# Reading a minibinder interface on an ArnR1-like protein

The binder covers a mostly helical surface where aromatic and aliphatic side chains lie among charged ones. This surface belongs to an archaeal ArnR1-like winged helix-turn-helix domain-containing protein. All structures and outcomes here are computed, with a model's assessment of the interface standing in for an assay.

Target: MNIRLEENGELPATKPGVSRRRRSWHDILLRILKTAQKGERKTRMMKAVGMSYSQLMRYLSALKEADFISEKSGVWKTTKKGFHVIEACEICQRLVEEVS

Starting binder, 77 residues: SRQLEAILLQFLLFEVLLIFFKAKKEEGNEGKREKLKEKFKKLVEKVVKKLEEVFPGNPKLKKLVKKLVEVFEKIIQ

Backbone model:
Amino acid sequence: MNIRLEENGELPATKPGVSRRRRSWHDILLRILKTAQKGERKTRMMKAVGMSYSQLMRYLSALKEADFISEKSGVWKTTKKGFHVIEACEICQRLVEEVS
Amino acid sequence: SRQLEAILLQFLLFEVLLIFFKAKKEEGNEGKREKLKEKFKKLVEKVVKKLEEVFPGNPKLKKLVKKLVEVFEKIIQ
């Protein structure tokens, strides 16, 4: 699964450095969680995030295992814990802006 | 180098999320899960300490960091 491992960790990590034009796993994870906040089906998420079915399913599987997203009858919805991940990421972005 | 420190802060926060994913994966292994929670707390302490050293006396920064710690604690429950 392409979001599981980098070195010896569970999720791929981006290298330190300059701003990127390519999607990182962090950006992808955040976009998936935001898209699913009110519940969403896989095909709509594929289009909204811009990824293939197999790529999306890898992220959804890892997010579900972590309890950041849940699935019921084909509808994927960000959990309360997943919302807190969104919140943490947004605060991190504001911290970066404040110190830049 | 404030730009470099902002980049470092972002990567430290990525590591916090990675620690959480690892802790969730180790559900059912309480010994390893507790070690990951301890690593999470130490990383947060390092981030807070670093921000206080580099940007002392910035009340907006202090408020954001306090809020972030509260949110992280909700995530690890």

The binder's helix 1 lies against target W25, F68 and C92, and its helix 3 runs along target H84 to V99. Each variant mutates the baseline, the best design so far, which is initially the starting binder.

## Along helices 1 and 3

Variant 1 makes F to L at position 14, K to L at 22 and K to E at 25. F14 rests on target H26, K22 has no steady contact, and K25 grazes target E65. What follows?

Prediction: Computed binding is about unchanged, so the baseline stays. The pose shifts, with L14 reaching target W25 and H26 and binder L17 meeting W25. L22 and E25 make no steady contact. An aromatic ring seems dispensable at 14.

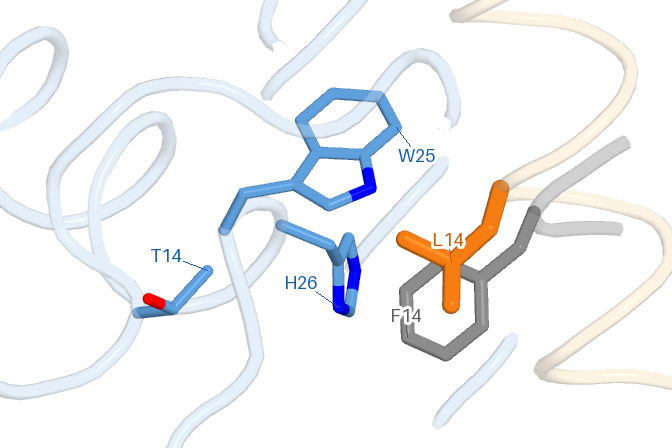
F to L at position 14 near target W25 and H26, with the old side chain gray, the new one orange and target residues blue. These views use one predicted model apiece and draw its polar contacts as dashes; the text counts only contacts that most of the models share.

Variant 2 combines F to I at position 21, L to A at 68 and V to T at 71. F21 contacts target W25, L29, L63, A66 and F68. L68 covers target A88, I91 and C92, and V71 meets target H84, E87 and A88. How does it fare?

Prediction: It underperforms in silico. The model cannot place it reliably. Each mutation reduces hydrophobic surface, a plausible cause, but none is tested alone.

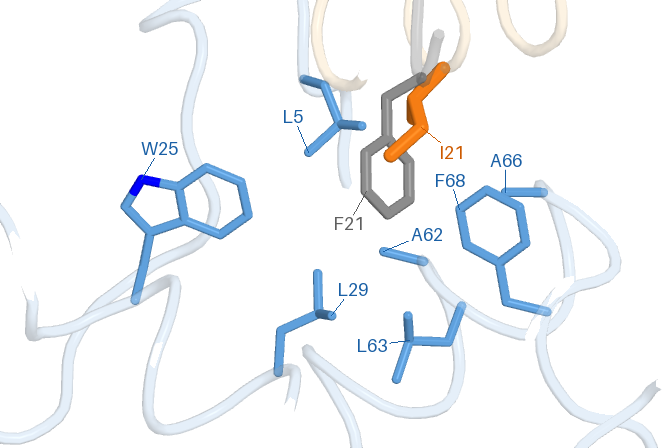
F to I at position 21, with target W25, L29, A66 and F68.

Variant 3 makes F to H at position 11, L to N at 17 and K to Y at 25. F11 has no steady contact, L17 brushes target V85 and C89, and K25 grazes target E65. What is the effect?

Prediction: Computed binding goes down. The pose is uncertain. Asparagine's polar amide may suit the nonpolar surroundings of 17 poorly, though the other mutations could contribute.

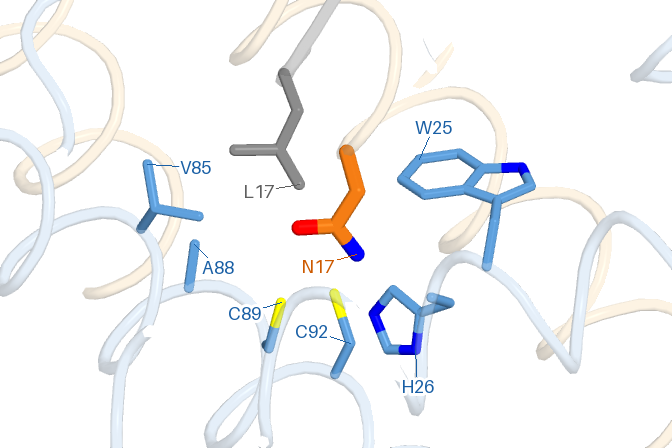
L to N at position 17, with target W25, V85 and C89.

Variant 4 has only K to H at position 74, where the helix 3 lysine lies against target H84. Does the exchange matter?

Prediction: It is computed to be unfavorable. No dependable pose emerges. A short, mostly neutral ring may be unable to replace lysine's flexible, charged chain.

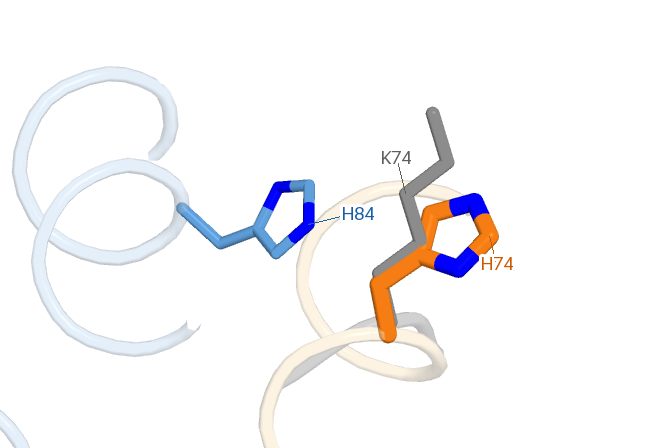
K to H at position 74, beside target H84.

Variant 5 makes N to Y at position 58, a loop site in faint contact with target E98. What does a large ring do here?

Prediction: The variant is predicted to bind more weakly. Its placement is unresolved, and the faint original contact does not explain the loss. Asparagine may help shape the loop.

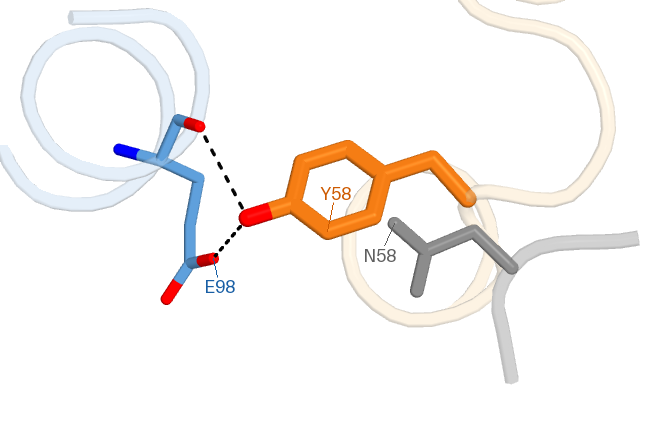
N to Y at position 58, near target E98.

Variant 6 pairs F to P at position 11 with K to R at 67. F11 has no steady contact, while K67 leans on target I91. How does the pair compare?

Prediction: It performs about equally in silico and is not kept. R67 retains I91 and forms a salt bridge with target E87, while P11 makes no steady contact. In a shifted pose, binder L9, L13 and L17 gain target V96, C89 and W25, respectively, and binder L18 loses W25. Proline's tendency to disrupt helices may offset the gains.

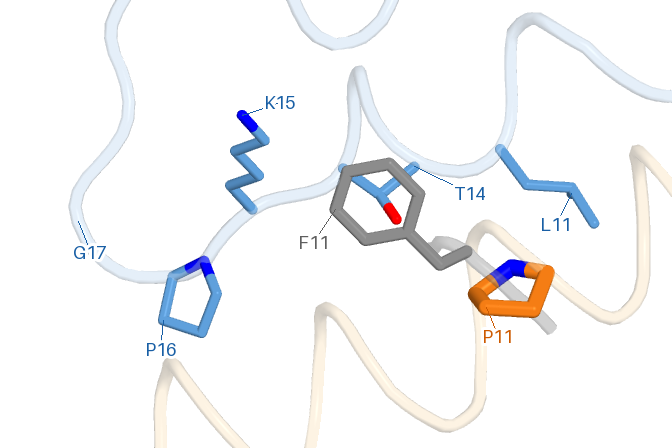
F to P at position 11, with target L11, T14 and P16.

Variant 7 makes A to S at position 6, K to R at 22 and L to F at 61. A6 touches target V99, K22 has no steady partner, and L61 sits against target E98 and V99. Which way does it go?

Prediction: Computed binding falls. No trustworthy pose is found. Added polarity at 6 or bulk at 61 could disturb packing around V99.

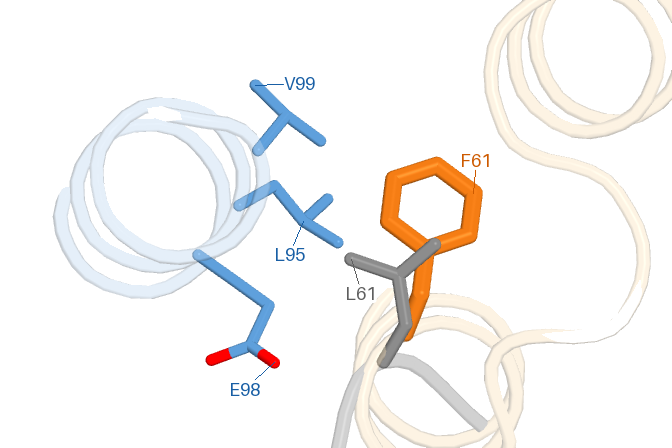
L to F at position 61, with target L95, E98 and V99.

## Around the end of helix 1

Variant 8 has F to H at position 21 alone, replacing the ring that contacts target W25, L29, L63, A66 and F68. What happens?

Prediction: The mutation is computed to be roughly neutral and is not retained. The pose shifts and H21 trades those partners for target E65, which binder K25 also meets. Binder L18 loses W25, and binder K67 approaches the like-charged target R94. The rearrangement apparently compensates for the lost packing.

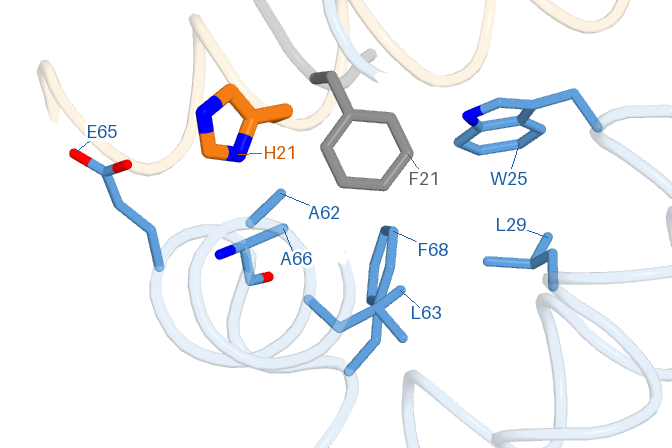
F to H at position 21, with target W25, E65 and F68.

Variant 9 combines F to Y at position 14, beside target H26, with F to E at 21, in the patch around target W25 and F68. How do these polar groups fare?

Prediction: The pair underperforms in silico. The model settles on no reliable pose. Unlike histidine, glutamate would bring negative charge to a hydrophobic patch bordered by target E65, though Y14 may also contribute.

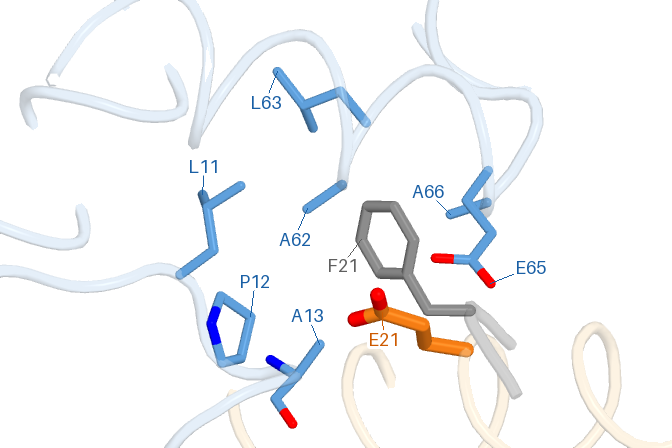
F to E at position 21, with target A62, L63, E65 and A66.

Variant 10 makes K to P at position 24. This loop lysine touches target A66 and lies near the positive target K81. What is the result?

Prediction: It outperforms the baseline in silico and replaces it. P24 rests against target E65 in a shifted pose. Binder F11 gains target L11, binder F21 loses target F68, and binder E26 nears the like-charged E65. Relieving repulsion from K81 and stiffening the loop are both plausible reasons.

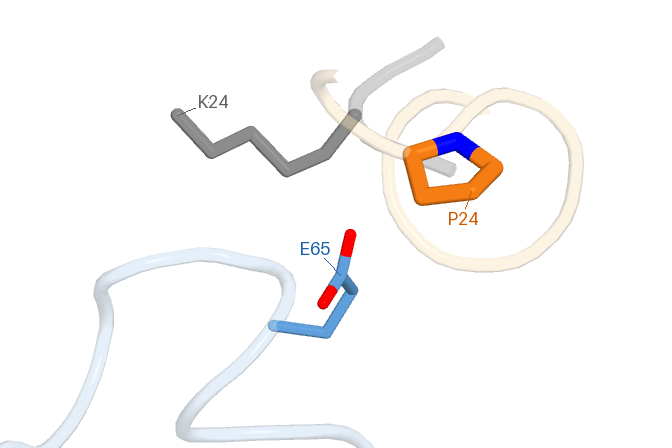
K to P at position 24 beside target E65, with the old binder laid onto the new pose.

## Across the helical face and its edges

Variant 11 makes E to L at position 5, F to L at 14 and K to R at 22. E5 and K22 lack steady contacts, and F14 now lies on target W25. What do these do together?

Prediction: The variant is predicted to bind much more tightly and becomes the baseline. L5 reaches target V99, L14 keeps W25, and R22 has no steady partner. Binder L13, L64 and V65 gain target A88, I91 and L95, respectively, while binder F11 loses target L11. Broader hydrophobic packing probably helps. No mutation earns sole credit, and L14 and R22 have each appeared without a gain.

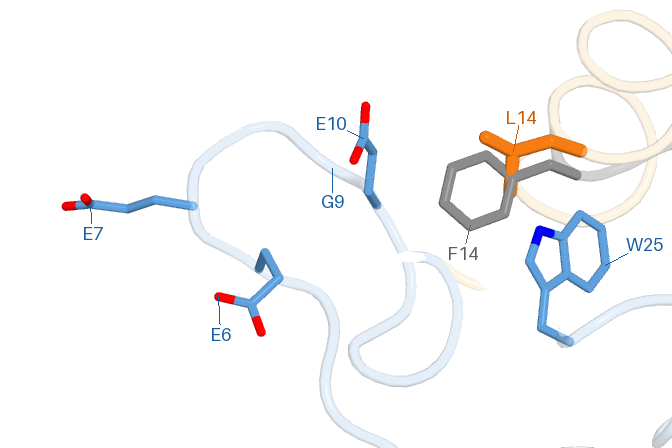
F to L at position 14, with target W25 and the stretch around target G9.

Variant 12 pairs L to I at position 17 with L to V at 61. L17 contacts target W25, F68 and V85, and L61 contacts target L95, E98 and V99. How does branching nearer the backbone work out?

Prediction: Computed binding goes up, and both mutations are carried forward. I17 keeps W25 and V85, V61 only brushes its predecessor's partners, and binder N58 loses a hydrogen bond to E98. These thinner contacts do not explain the gain, though the helices may seat more comfortably.

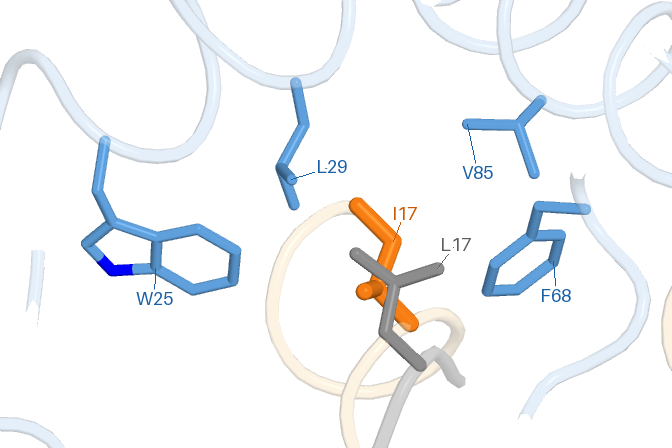
L to I at position 17, with target W25, F68 and V85.

Variant 13 makes Q to R at position 10 and R to A at 33. Q10 hydrogen-bonds to target H26, while R33, in helix 2, has no steady contact. What changes?

Prediction: It underperforms by a wide margin in silico. R10 only grazes H26, and A33 has no steady partner. Binder I17 loses target V85, and binder E26 leaves target E65. The missing hydrogen bond is a likely cause, though R33 could matter to the fold.

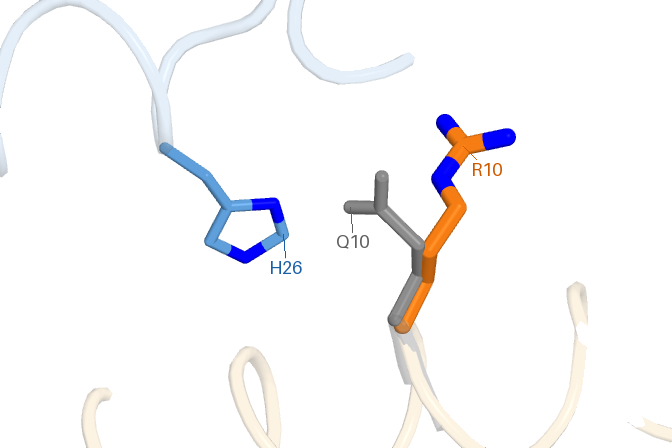
Q to R at position 10, beside target H26.

Variant 14 combines R to D at position 22, which has no steady partner, with P to G at 24, which rests on target E65. How does it compare?

Prediction: Computed binding drops sharply. G24 scarcely reaches E65, and D22 makes no steady contact. Binder I17 and V71 lose target V85 and I91, respectively, and binder E26 moves away from E65. Glycine may loosen the loop, while aspartate may destabilize the helix end.

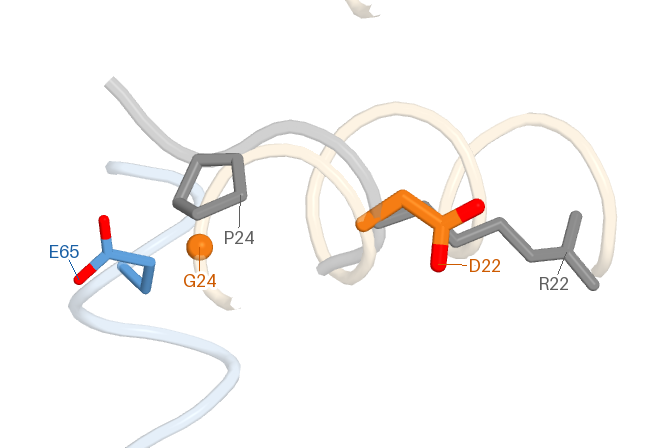
P to G at position 24 and R to D at 22 near target E65, with the old binder laid onto the new pose.

Variant 15 makes L to I at position 12 and V to I at 71. L12 has no steady contact, and V71 fits against target H84, E87, A88 and I91. What do these conservative swaps do?

Prediction: They are computed to be strongly unfavorable. I71 loses I91, and I12 has no steady partner. Binder L13 loses target A88, binder I17 regains target F68, and binder K25 nears the like-charged target K81. The extra bulk at 71 may wedge the helices apart, although I12 could also alter packing.

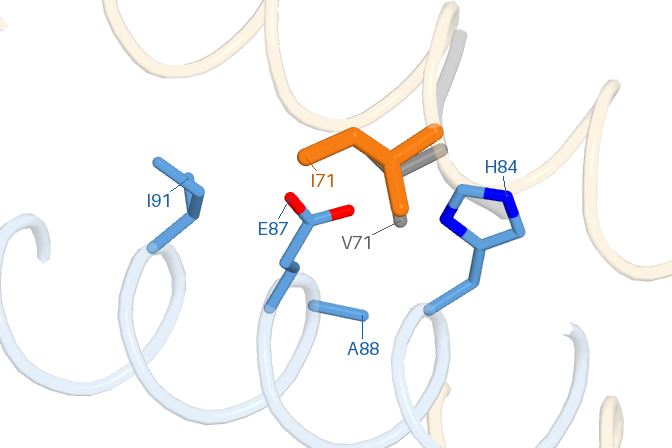
V to I at position 71, with target H84, E87, A88 and I91.

Variant 16 makes Q to L at position 3, F to A at 20 and L to K at 64. Q3 lacks steady contacts, F20 covers target A66, F68 and K81, and L64 meets target I91, R94 and L95. What is the net effect?

Prediction: The variant is predicted to bind far more weakly. L3 has no steady partner, and A20 keeps only F68. K64 retains R94 and L95 and forms a salt bridge with target E98, but both it and binder K67 lose I91. Binder I75 gains F68, and binder R33 nears the like-charged K81. Lost hydrophobic packing probably outweighs the salt bridge.

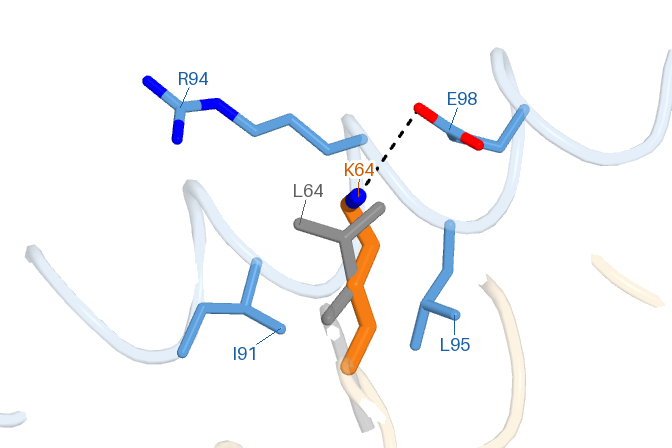
L to K at position 64, with target I91, R94, L95 and E98.

## The whole interface

The best design is variant 12, which far outperforms the start in silico and has a confidently modelled interface. It carries L5, L14, I17, R22, P24 and V61.

Final binder: SRQLLAILLQFLLLEVILIFFRAPKEEGNEGKREKLKEKFKKLVEKVVKKLEEVFPGNPKVKKLVKKLVEVFEKIIQ

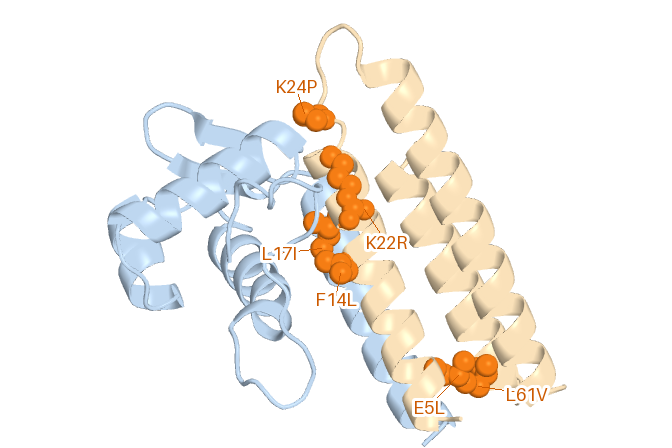
The final complex, with the target pale blue, the binder pale orange and side chains that differ from the start as orange spheres.

The predictions favor broad hydrophobic coverage of this target. On binder helix 1, aliphatic L14, I17 and L18 gather around target W25, L9 and L13 cover target C92, and aromatic F20 and F21 meet target A66 and F68. Histidine is tolerated at 21 in the starting design. On binder helix 3, L64, V65, L68, V71, F72 and I75 supply nonpolar packing along target H84 to L95, with valine apparently the preferred size at 71.

At the edges, the predictions favor proline at binder position 24, asparagine at 58, lysine at 74 and probably a glutamine at 10 to hydrogen-bond with target H26. They argue against tyrosine at 58 and histidine at 74. More tentatively, since these mutations come in groups, they argue against glycine at 24, an amide at 17, charge at 21 or 64, alanine at 20 or 68, and extra bulk at 61 or 71.